Interviewer: What surface of the target does the binder cover?

Designer: A largely helical face of a LuxR family regulatory protein from Streptomyces, where exposed hydrophobic side chains lie beside a glycine-rich turn and several charged groups. The binder is an 82-residue minibinder with three helices. All the structures and outcomes here are predictions from computation, and none has been checked by experiment.

Interviewer: The target sequence is: MRLVAEGDSLLFPAAVRRLAAGRGNESARRVLERAALTGREREVLRLMAGGLSNAEIAGRLVLGGETVKSHVSSVLAKLGARDRTQAVITAYESGFITPG

The starting binder is: SLKNLTPKQRRYYRDAQRTLEGFRERYLALATSKEARRLITEAYEKAKAELRRRVERNPAAEDPFATAVSLYRSFLEELINQ

Predicted structure:
């Protein structure tokens, strides 16, 4: 994973952050760091963020479907994400995934 | 028209649409002014419209999350810099 500079880890411009000023919330970067994802979980998150289904992830990593389901569940739990979309958003906002 | 999409193309559109909605929700929760809320919502509507046009013009499989991120960011930057 490559970390980006402070302003570059956000999807929206700094001007939007100024409009939302005053939020003392934990950043997506800190959420990702505290999640302490394993190497395999990081691979799974990267593939999730690339649009791959669990079946496609299983094929890519040469894993069983139930194993991938377990990894996905663990990633969601560690990130505090209610679903896959929320996990992917956190990955982008933290700088774990860089917009193309 | 969205009516002519294959199941795979429909899933792509749905995933991208859900992602746009997710970012809108997160950033509206952070917004502290009417202007911020207006910009976030307007950029969302523009990104949603452009996503629809791209799917109709070229429905080739593509990363739906990266597409949604790129569109939303681009329109938000455009509106803020106006």
């Amino acid at each position: 994973m490559r970390l980006v500079a402070e302003g570059d880890s956000l999807l929206f411009p700094a001007a939007v952050r100024r409009l939302a000023a005053g939020r003392g919330n934990e950043s997506a970067r800190r959420v990702l760091e505290r999640a302490a994802l394993t190497g395999r979980e990081r691979e799974v998150l990267r593939l999730m963020a690339g649009g791959l289904s669990n079946a496609e992830i299983a094929g890519r990593l040469v894993l069983g479907g139930e194993t991938v389901k377990s990894h996905v569940s663990s990633v969601l739990a560690k990130l505090g994400a209610r679903d896959r979309t929320q996990a992917v958003i956190t990955a982008y906002e933290s700088g774990f995934i860089t917009p193309g | 028209s969205l009516k002519n999409l294959t199941p795979k193309q429909r899933r792509y559109y749905r995933d991208a649409q859900r992602t746009l909605e997710g970012f809108r929700e997160r950033y509206l929760a952070l917004a502290t002014s009417k202007e911020a809320r207006r910009l976030i919502t307007e950029a969302y509507e523009k990104a949603k419209a452009e996503l629809r046009r791209r799917v109709e013009r070229n429905p080739a499989a593509e990363d739906p999350f990266a597409t949604a991120v790129s569109l939303y960011r681009s329109f938000l930057e455009e509106l803020i810099n106006q």

How does the binder fare with D63->N?

Designer: It makes a large predicted gain. Position 63 lies in the loop before the binder's third helix, where aspartate rests against target G50. Asparagine keeps that contact and adds hydrogen bonds to the backbone of target A49 and G50. Its amide can donate to backbone carbonyls, which a charged aspartate cannot, and that probably explains the benefit. This mutant becomes the incumbent, the design on which further mutations are made.

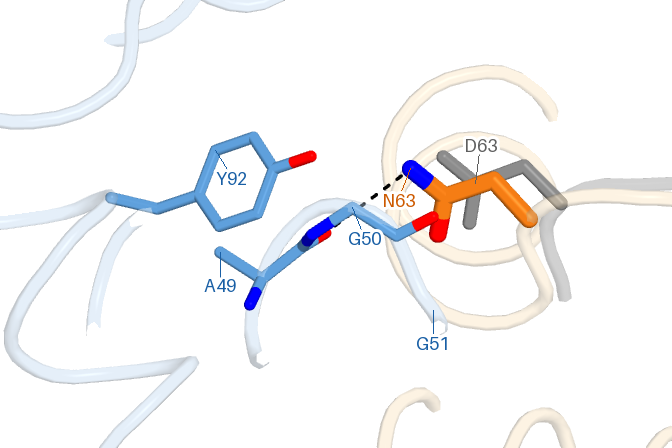
D63->N near target A49, G50 and G51, with the old side chain in gray, the new one in orange and target residues in blue. Here and below, any dashes link polar atoms that lie close in one sampled model; the text goes by what most predictions agree on, which may be fewer bonds.

Interviewer: What about Y12->R, in the first helix?

Designer: That brings a large predicted loss. The tyrosine has no stable contact here, and arginine only grazes target G50, G51, L52 and E56. Other contacts appear, including a salt bridge from binder K8 to target E56, so the contacts do not explain the loss. Tyrosine stays.

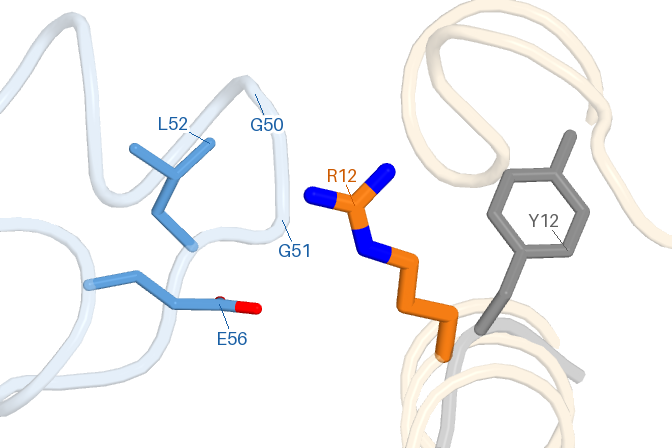
Y12->R near target G50, G51, L52 and E56, with the old binder laid onto the new pose.

Interviewer: And Y27->I, farther along that helix?

Designer: A predicted loss, so the incumbent stands. Both side chains lie against target L19, and the mutant adds a salt bridge from binder R18 to target D83. A broad ring may fill this space better than a short branched chain, though the contacts offer no clear cause.

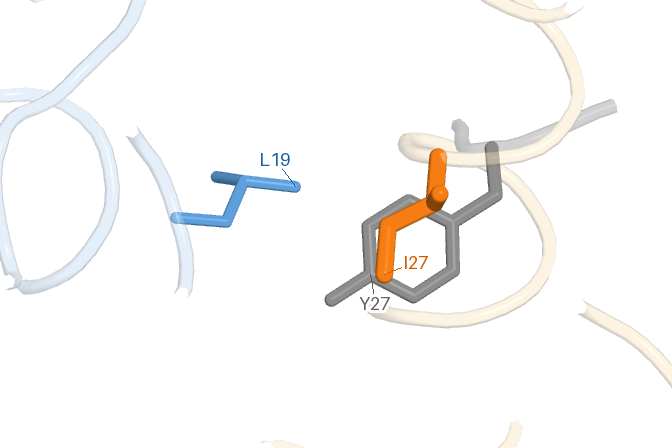
Y27->I beside target L19.

Interviewer: What happens with R26->N + N63->H?

Designer: The pair gives a large predicted loss and is dropped. In the first helix, binder R26 hydrogen-bonds to target Q86, leans on I89 and forms a salt bridge with E93, while the shorter asparagine hardly reaches them. Histidine at 63 gives up the backbone hydrogen bonds to target A49 and G50, and the binder shifts. Two polar attachments weaken together, so neither mutation can take the blame alone.

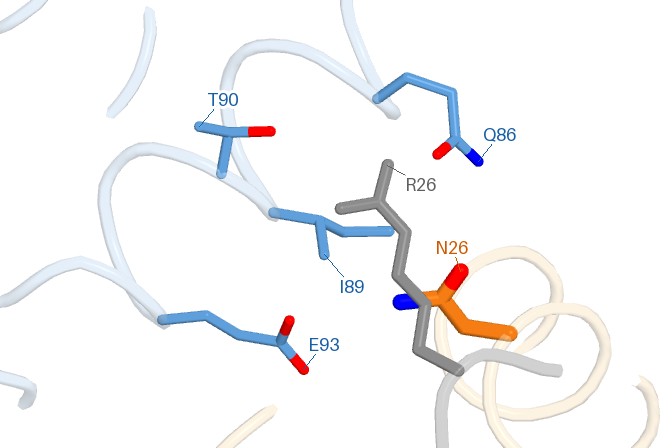
R26->N with target Q86, I89, T90 and E93.

Interviewer: How about F65->W + E77->L, both in the third helix?

Designer: The predicted loss is large, and the incumbent stays. Binder F65 sits against target A49, G51 and V88, and tryptophan exchanges the A49 contact for R84. At binder position 77, glutamate has no lasting partner, whereas leucine meets target R17 and A20. The bulkier ring may fit poorly beside the turn, but this mutant alone cannot separate the two effects.

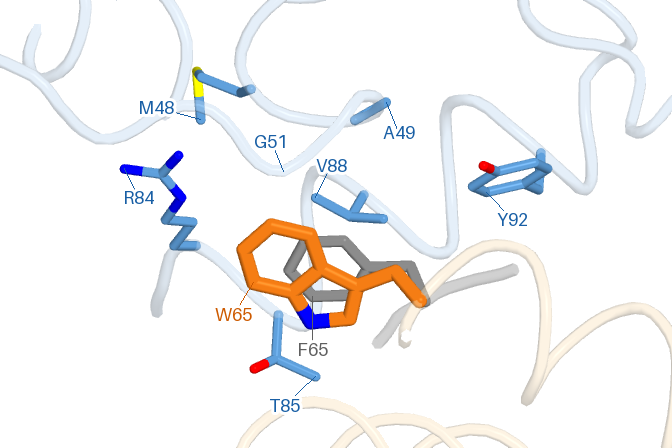
F65->W among target A49, G51, R84 and V88.

Interviewer: And F65->I + E77->L?

Designer: This is a predicted gain, and both mutations enter the incumbent. Isoleucine leaves the phenylalanine's partners for target Y92, while leucine again meets target R17 and A20. Binder K8 and R11 gain salt bridges to target E56, and binder Y12 settles against target G51, although binder N63 loses its bond to target A49. This mutant differs from the previous one only at 65, so isoleucine is favored over tryptophan there, perhaps because a compact side chain lets the helices seat better. The leucine's own share is unknown.

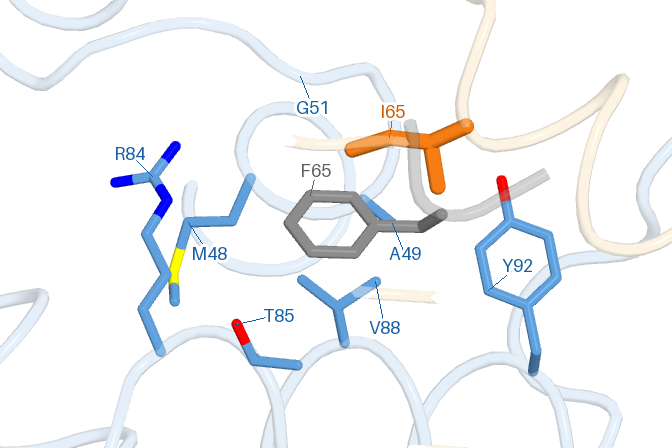
F65->I among target A49, G51, V88 and Y92.

Interviewer: What does R11->L + R73->Q do?

Designer: It causes a large predicted loss and is set aside. Leucine at 11 removes a salt bridge from the first helix to target E56. In the third helix, binder R73 hydrogen-bonds to the backbones of target L19 and Y92, and glutamine keeps only the L19 bond. The binder moves, and its L77 and I80 lose touch with target R17 and P13, respectively. Either missing arginine could be responsible.

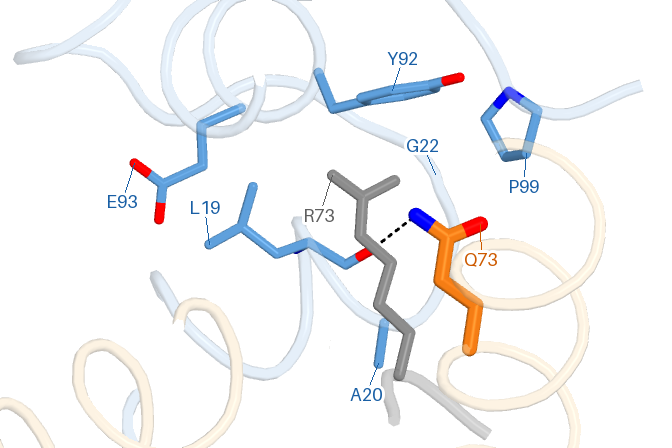
R73->Q near target L19, A20 and Y92.

Interviewer: What does Y12->R do on the present incumbent?

Designer: The prediction is essentially unchanged. Binder Y12 now touches target G51 and hydrogen-bonds to E56. Arginine substitutes a bond to the G51 backbone and a salt bridge with E56, apparently an even trade, and tyrosine is retained. The same mutation was costly earlier, so its effect depends on the surrounding design.

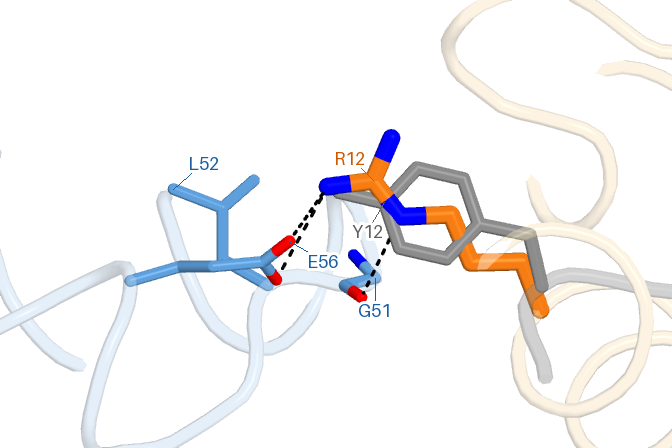
Y12->R beside target G51, L52 and E56.

Interviewer: And Y12->K?

Designer: Neither a gain nor a loss is predicted, and the incumbent holds. Like arginine, lysine bonds to the backbone of target G51 and pairs with E56. Either long, positive side chain seems able to stand in for the tyrosine beside this acidic spot.

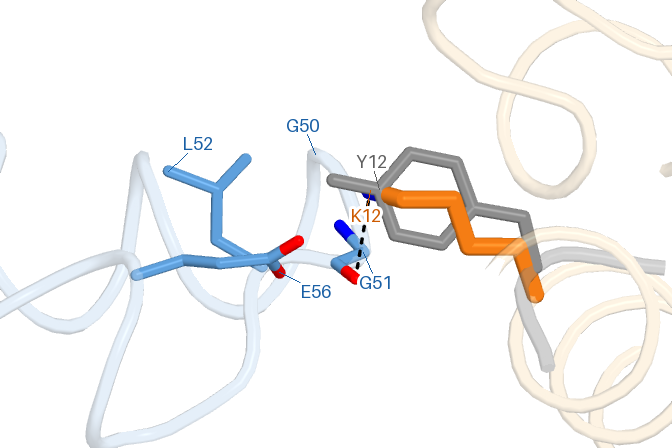
Y12->K beside target G50, G51, L52 and E56.

Interviewer: How does G22->I turn out?

Designer: As a large predicted loss, so glycine stays. Binder G22, in the first helix, just brushes target Q86 and I89. With isoleucine there, the binder cannot be placed reliably on the target. A plausible reading is that the two helices pass too closely to admit a bulky side chain.

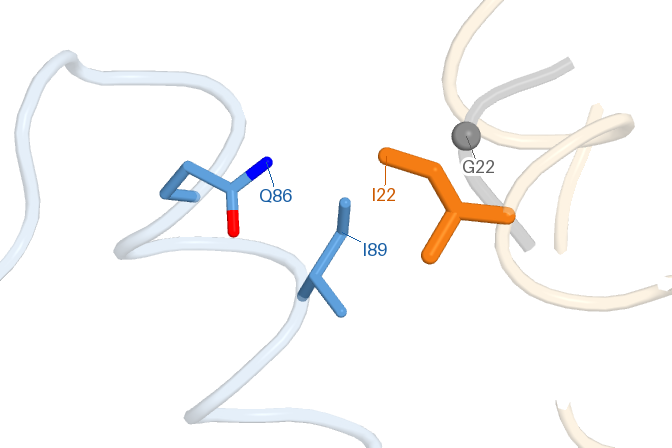
G22->I opposite target Q86 and I89.

Interviewer: What about G22->F?

Designer: Another large predicted loss, and glycine is kept again. Its light contact with target Q86 and I89 gives way to an uncertain binding arrangement. A flat ring does as poorly as a branched chain, which fits a shortage of room, though there are no dependable new contacts to confirm it.

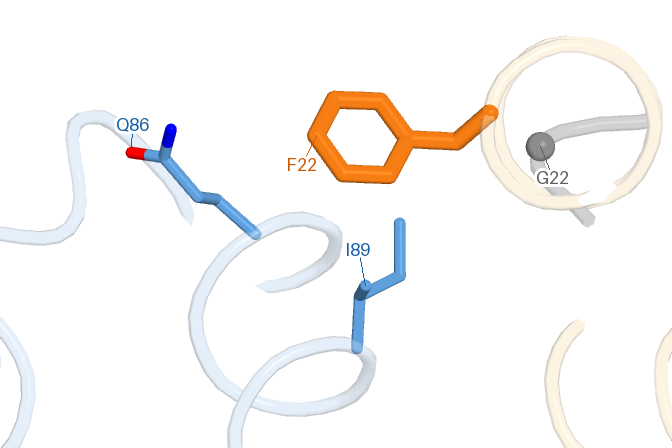
G22->F opposite target Q86 and I89.

Interviewer: What comes of V69->W, in the third helix?

Designer: The mutant shows a large predicted loss and is not kept. Valine nestles against target Y92 and P99, whereas tryptophan touches Y92 and L19. Binder A66 and S70 also lose target P99, and binder R73 loses its bond to the target Y92 backbone. The large ring probably pries this stretch away from a surface that suits smaller residues.

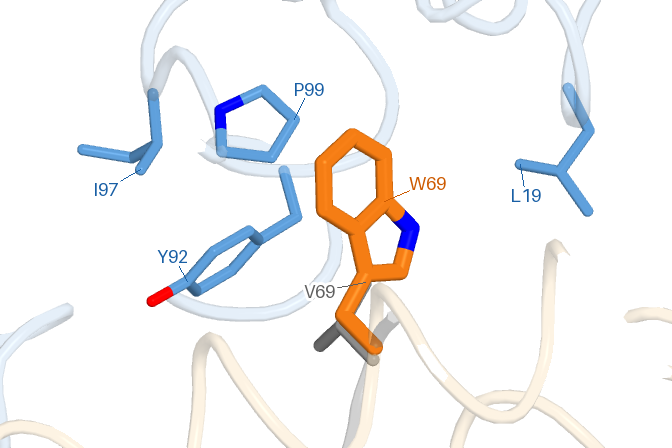
V69->W among target L19, Y92, I97 and P99.

Interviewer: And I40->V, in the second helix?

Designer: It comes out about level in the predictions. Isoleucine reaches target F12, while valine, one carbon smaller, makes no consistent contact. That hydrophobic touch appears to contribute little. The incumbent keeps isoleucine.

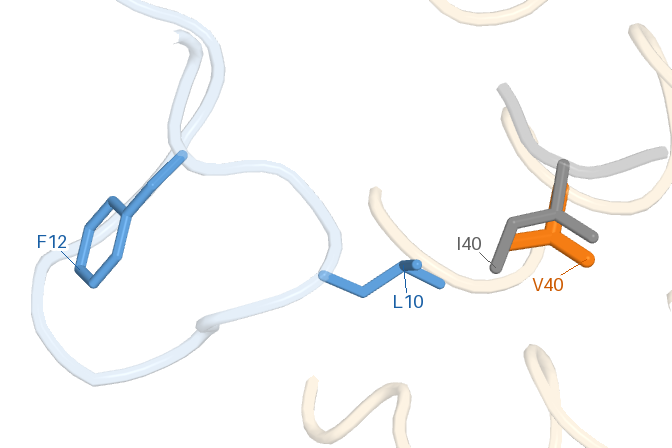
I40->V near target L10 and F12.

Interviewer: How does Y27->W + A66->I compare?

Designer: A large loss is predicted, so neither is carried forward. Tryptophan at 27 lies against target L19, as tyrosine does. In the third helix, alanine at 66 fits against target P99, but isoleucine only skims Y92 and P99. Binder S70 loses target P99 too, and binder L77 loses target R17. Crowding at 66 is plausible, but the tryptophan may also contribute.

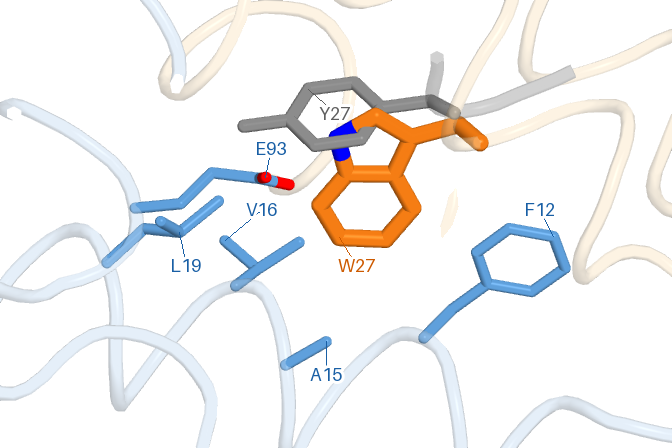
Y27->W near target V16, L19 and E93.

Interviewer: What about S33->R?

Designer: There is no appreciable predicted change, and serine stays. It sits in the loop between the binder's first two helices, in glancing contact with target D8. Arginine finds no stable partner despite that nearby acid, which suggests that a charge at the rim does little unless it is held in place to pair.

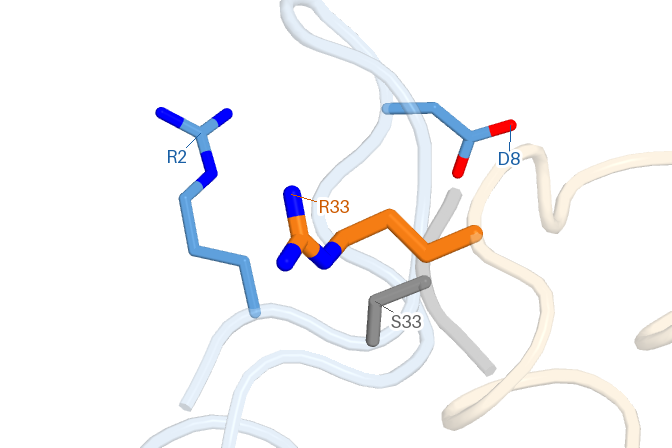
S33->R near target R2 and D8.

Interviewer: And R26->Q + S33->T?

Designer: The predictions make it roughly a tie, leaving the incumbent in place. Binder R26 hydrogen-bonds to target Q86 and T90, rests on I89 and forms a salt bridge with E93. Glutamine offers just a hydrogen bond to E93, and threonine at 33 loses the faint touch on target D8. The contacts do not show why this costs so little, but a neutral polar link to target E93 may be enough.

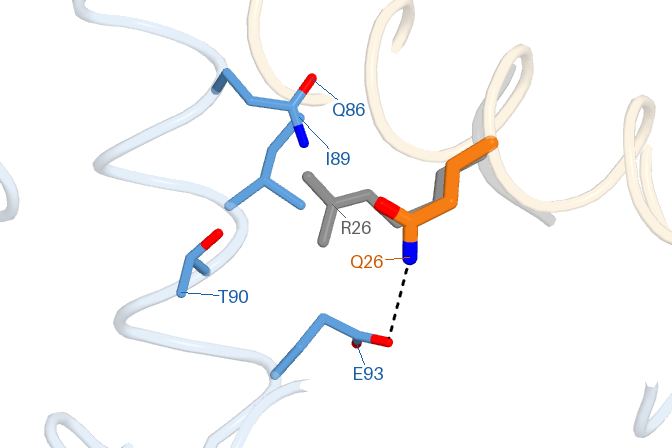
R26->Q with target Q86, I89, T90 and E93.

Interviewer: What is the result of R73->E?

Designer: A large predicted loss, so arginine remains. Glutamate still touches target L19, but the hydrogen bonds to the L19 and Y92 backbones disappear, along with the A20 contact, and the binder changes position. Arginine probably ties these two parts of the target together by donating to their carbonyls. Glutamate is shorter, cannot donate when charged, and may be repelled by target E93.

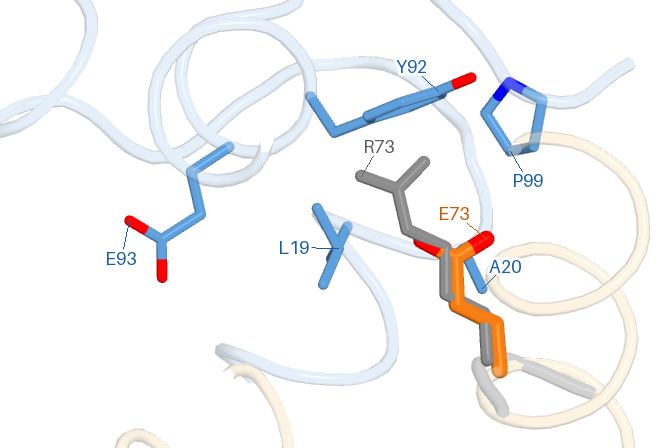
R73->E near target L19, A20, Y92 and E93.

Interviewer: How about F23->M, in the first helix?

Designer: It yields a predicted gain and joins the incumbent. Phenylalanine contacts target I89 and E93, while methionine keeps only I89. Elsewhere, binder A66 gains contact with target Y92, and binder R18 loses target T85. A flexible hydrophobic chain may adapt to this surface better than a rigid ring, though the contacts alone do not settle the reason.

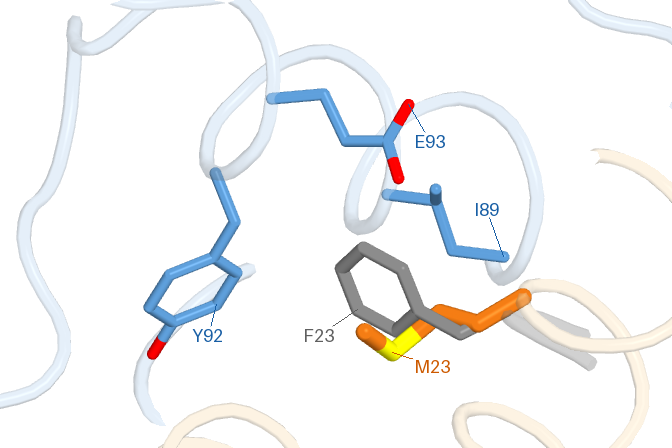
F23->M beside target I89, Y92 and E93.

Interviewer: And Y12->I?

Designer: The predicted effect is neutral, and tyrosine stays. Isoleucine loses the hydrogen bond to target E56 and scarcely meets G51. Binder K8 and R11 make new packing contacts with target E56 and S53, respectively, while binder L77 loses target V16 and R17. The tyrosine's contacts seem dispensable in this setting.

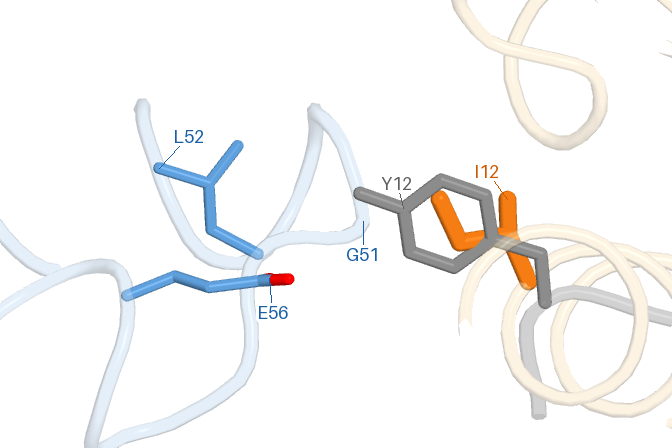
Y12->I beside target G51, L52 and E56.

Interviewer: Which design is best overall?

Designer: The one carrying F23->M + D63->N + F65->I + E77->L. It shows a large predicted gain over the start, and its interface is modelled with confidence.

Its sequence is: SLKNLTPKQRRYYRDAQRTLEGMRERYLALATSKEARRLITEAYEKAKAELRRRVERNPAAENPIATAVSLYRSFLLELINQ

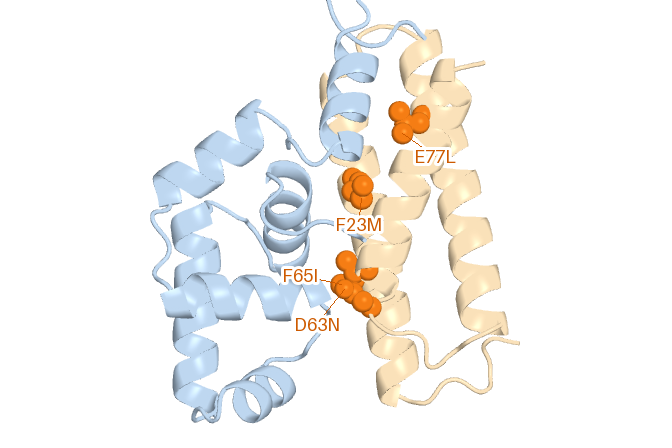
The whole final complex, with the target in pale blue, the binder in pale orange and side chains that differ from the start as orange spheres.

Interviewer: What does this target want from a binder?

Designer: The predictions favor modestly sized hydrophobic side chains at the center: binder M23 against target I89, binder I65 against target Y92, and binder A66 and V69 against target Y92 and P99. Binder L77 and I80 extend the cover over the target helix bearing P13, V16 and R17, although neither is changed on its own.

Around that center, they favor hydrogen-bond donors facing exposed target backbone. Binder position 73 does best with arginine, and 63 prefers asparagine to aspartate, even though the final model retains only its packing against target G50. Binder R26 reaches target Q86, T90 and E93, with glutamine apparently tolerated, and binder K8 and R11 pair with target E56. Tyrosine is preferred to isoleucine at binder position 27. Positions 33 and 40 have some latitude, as does 12 once I65 and L77 are present.

What the predictions disfavor in the binder is a negative charge at 63 or 73, tryptophan at 65 or 69, and a bulky replacement for the glycine at 22, where the two proteins appear to leave little room.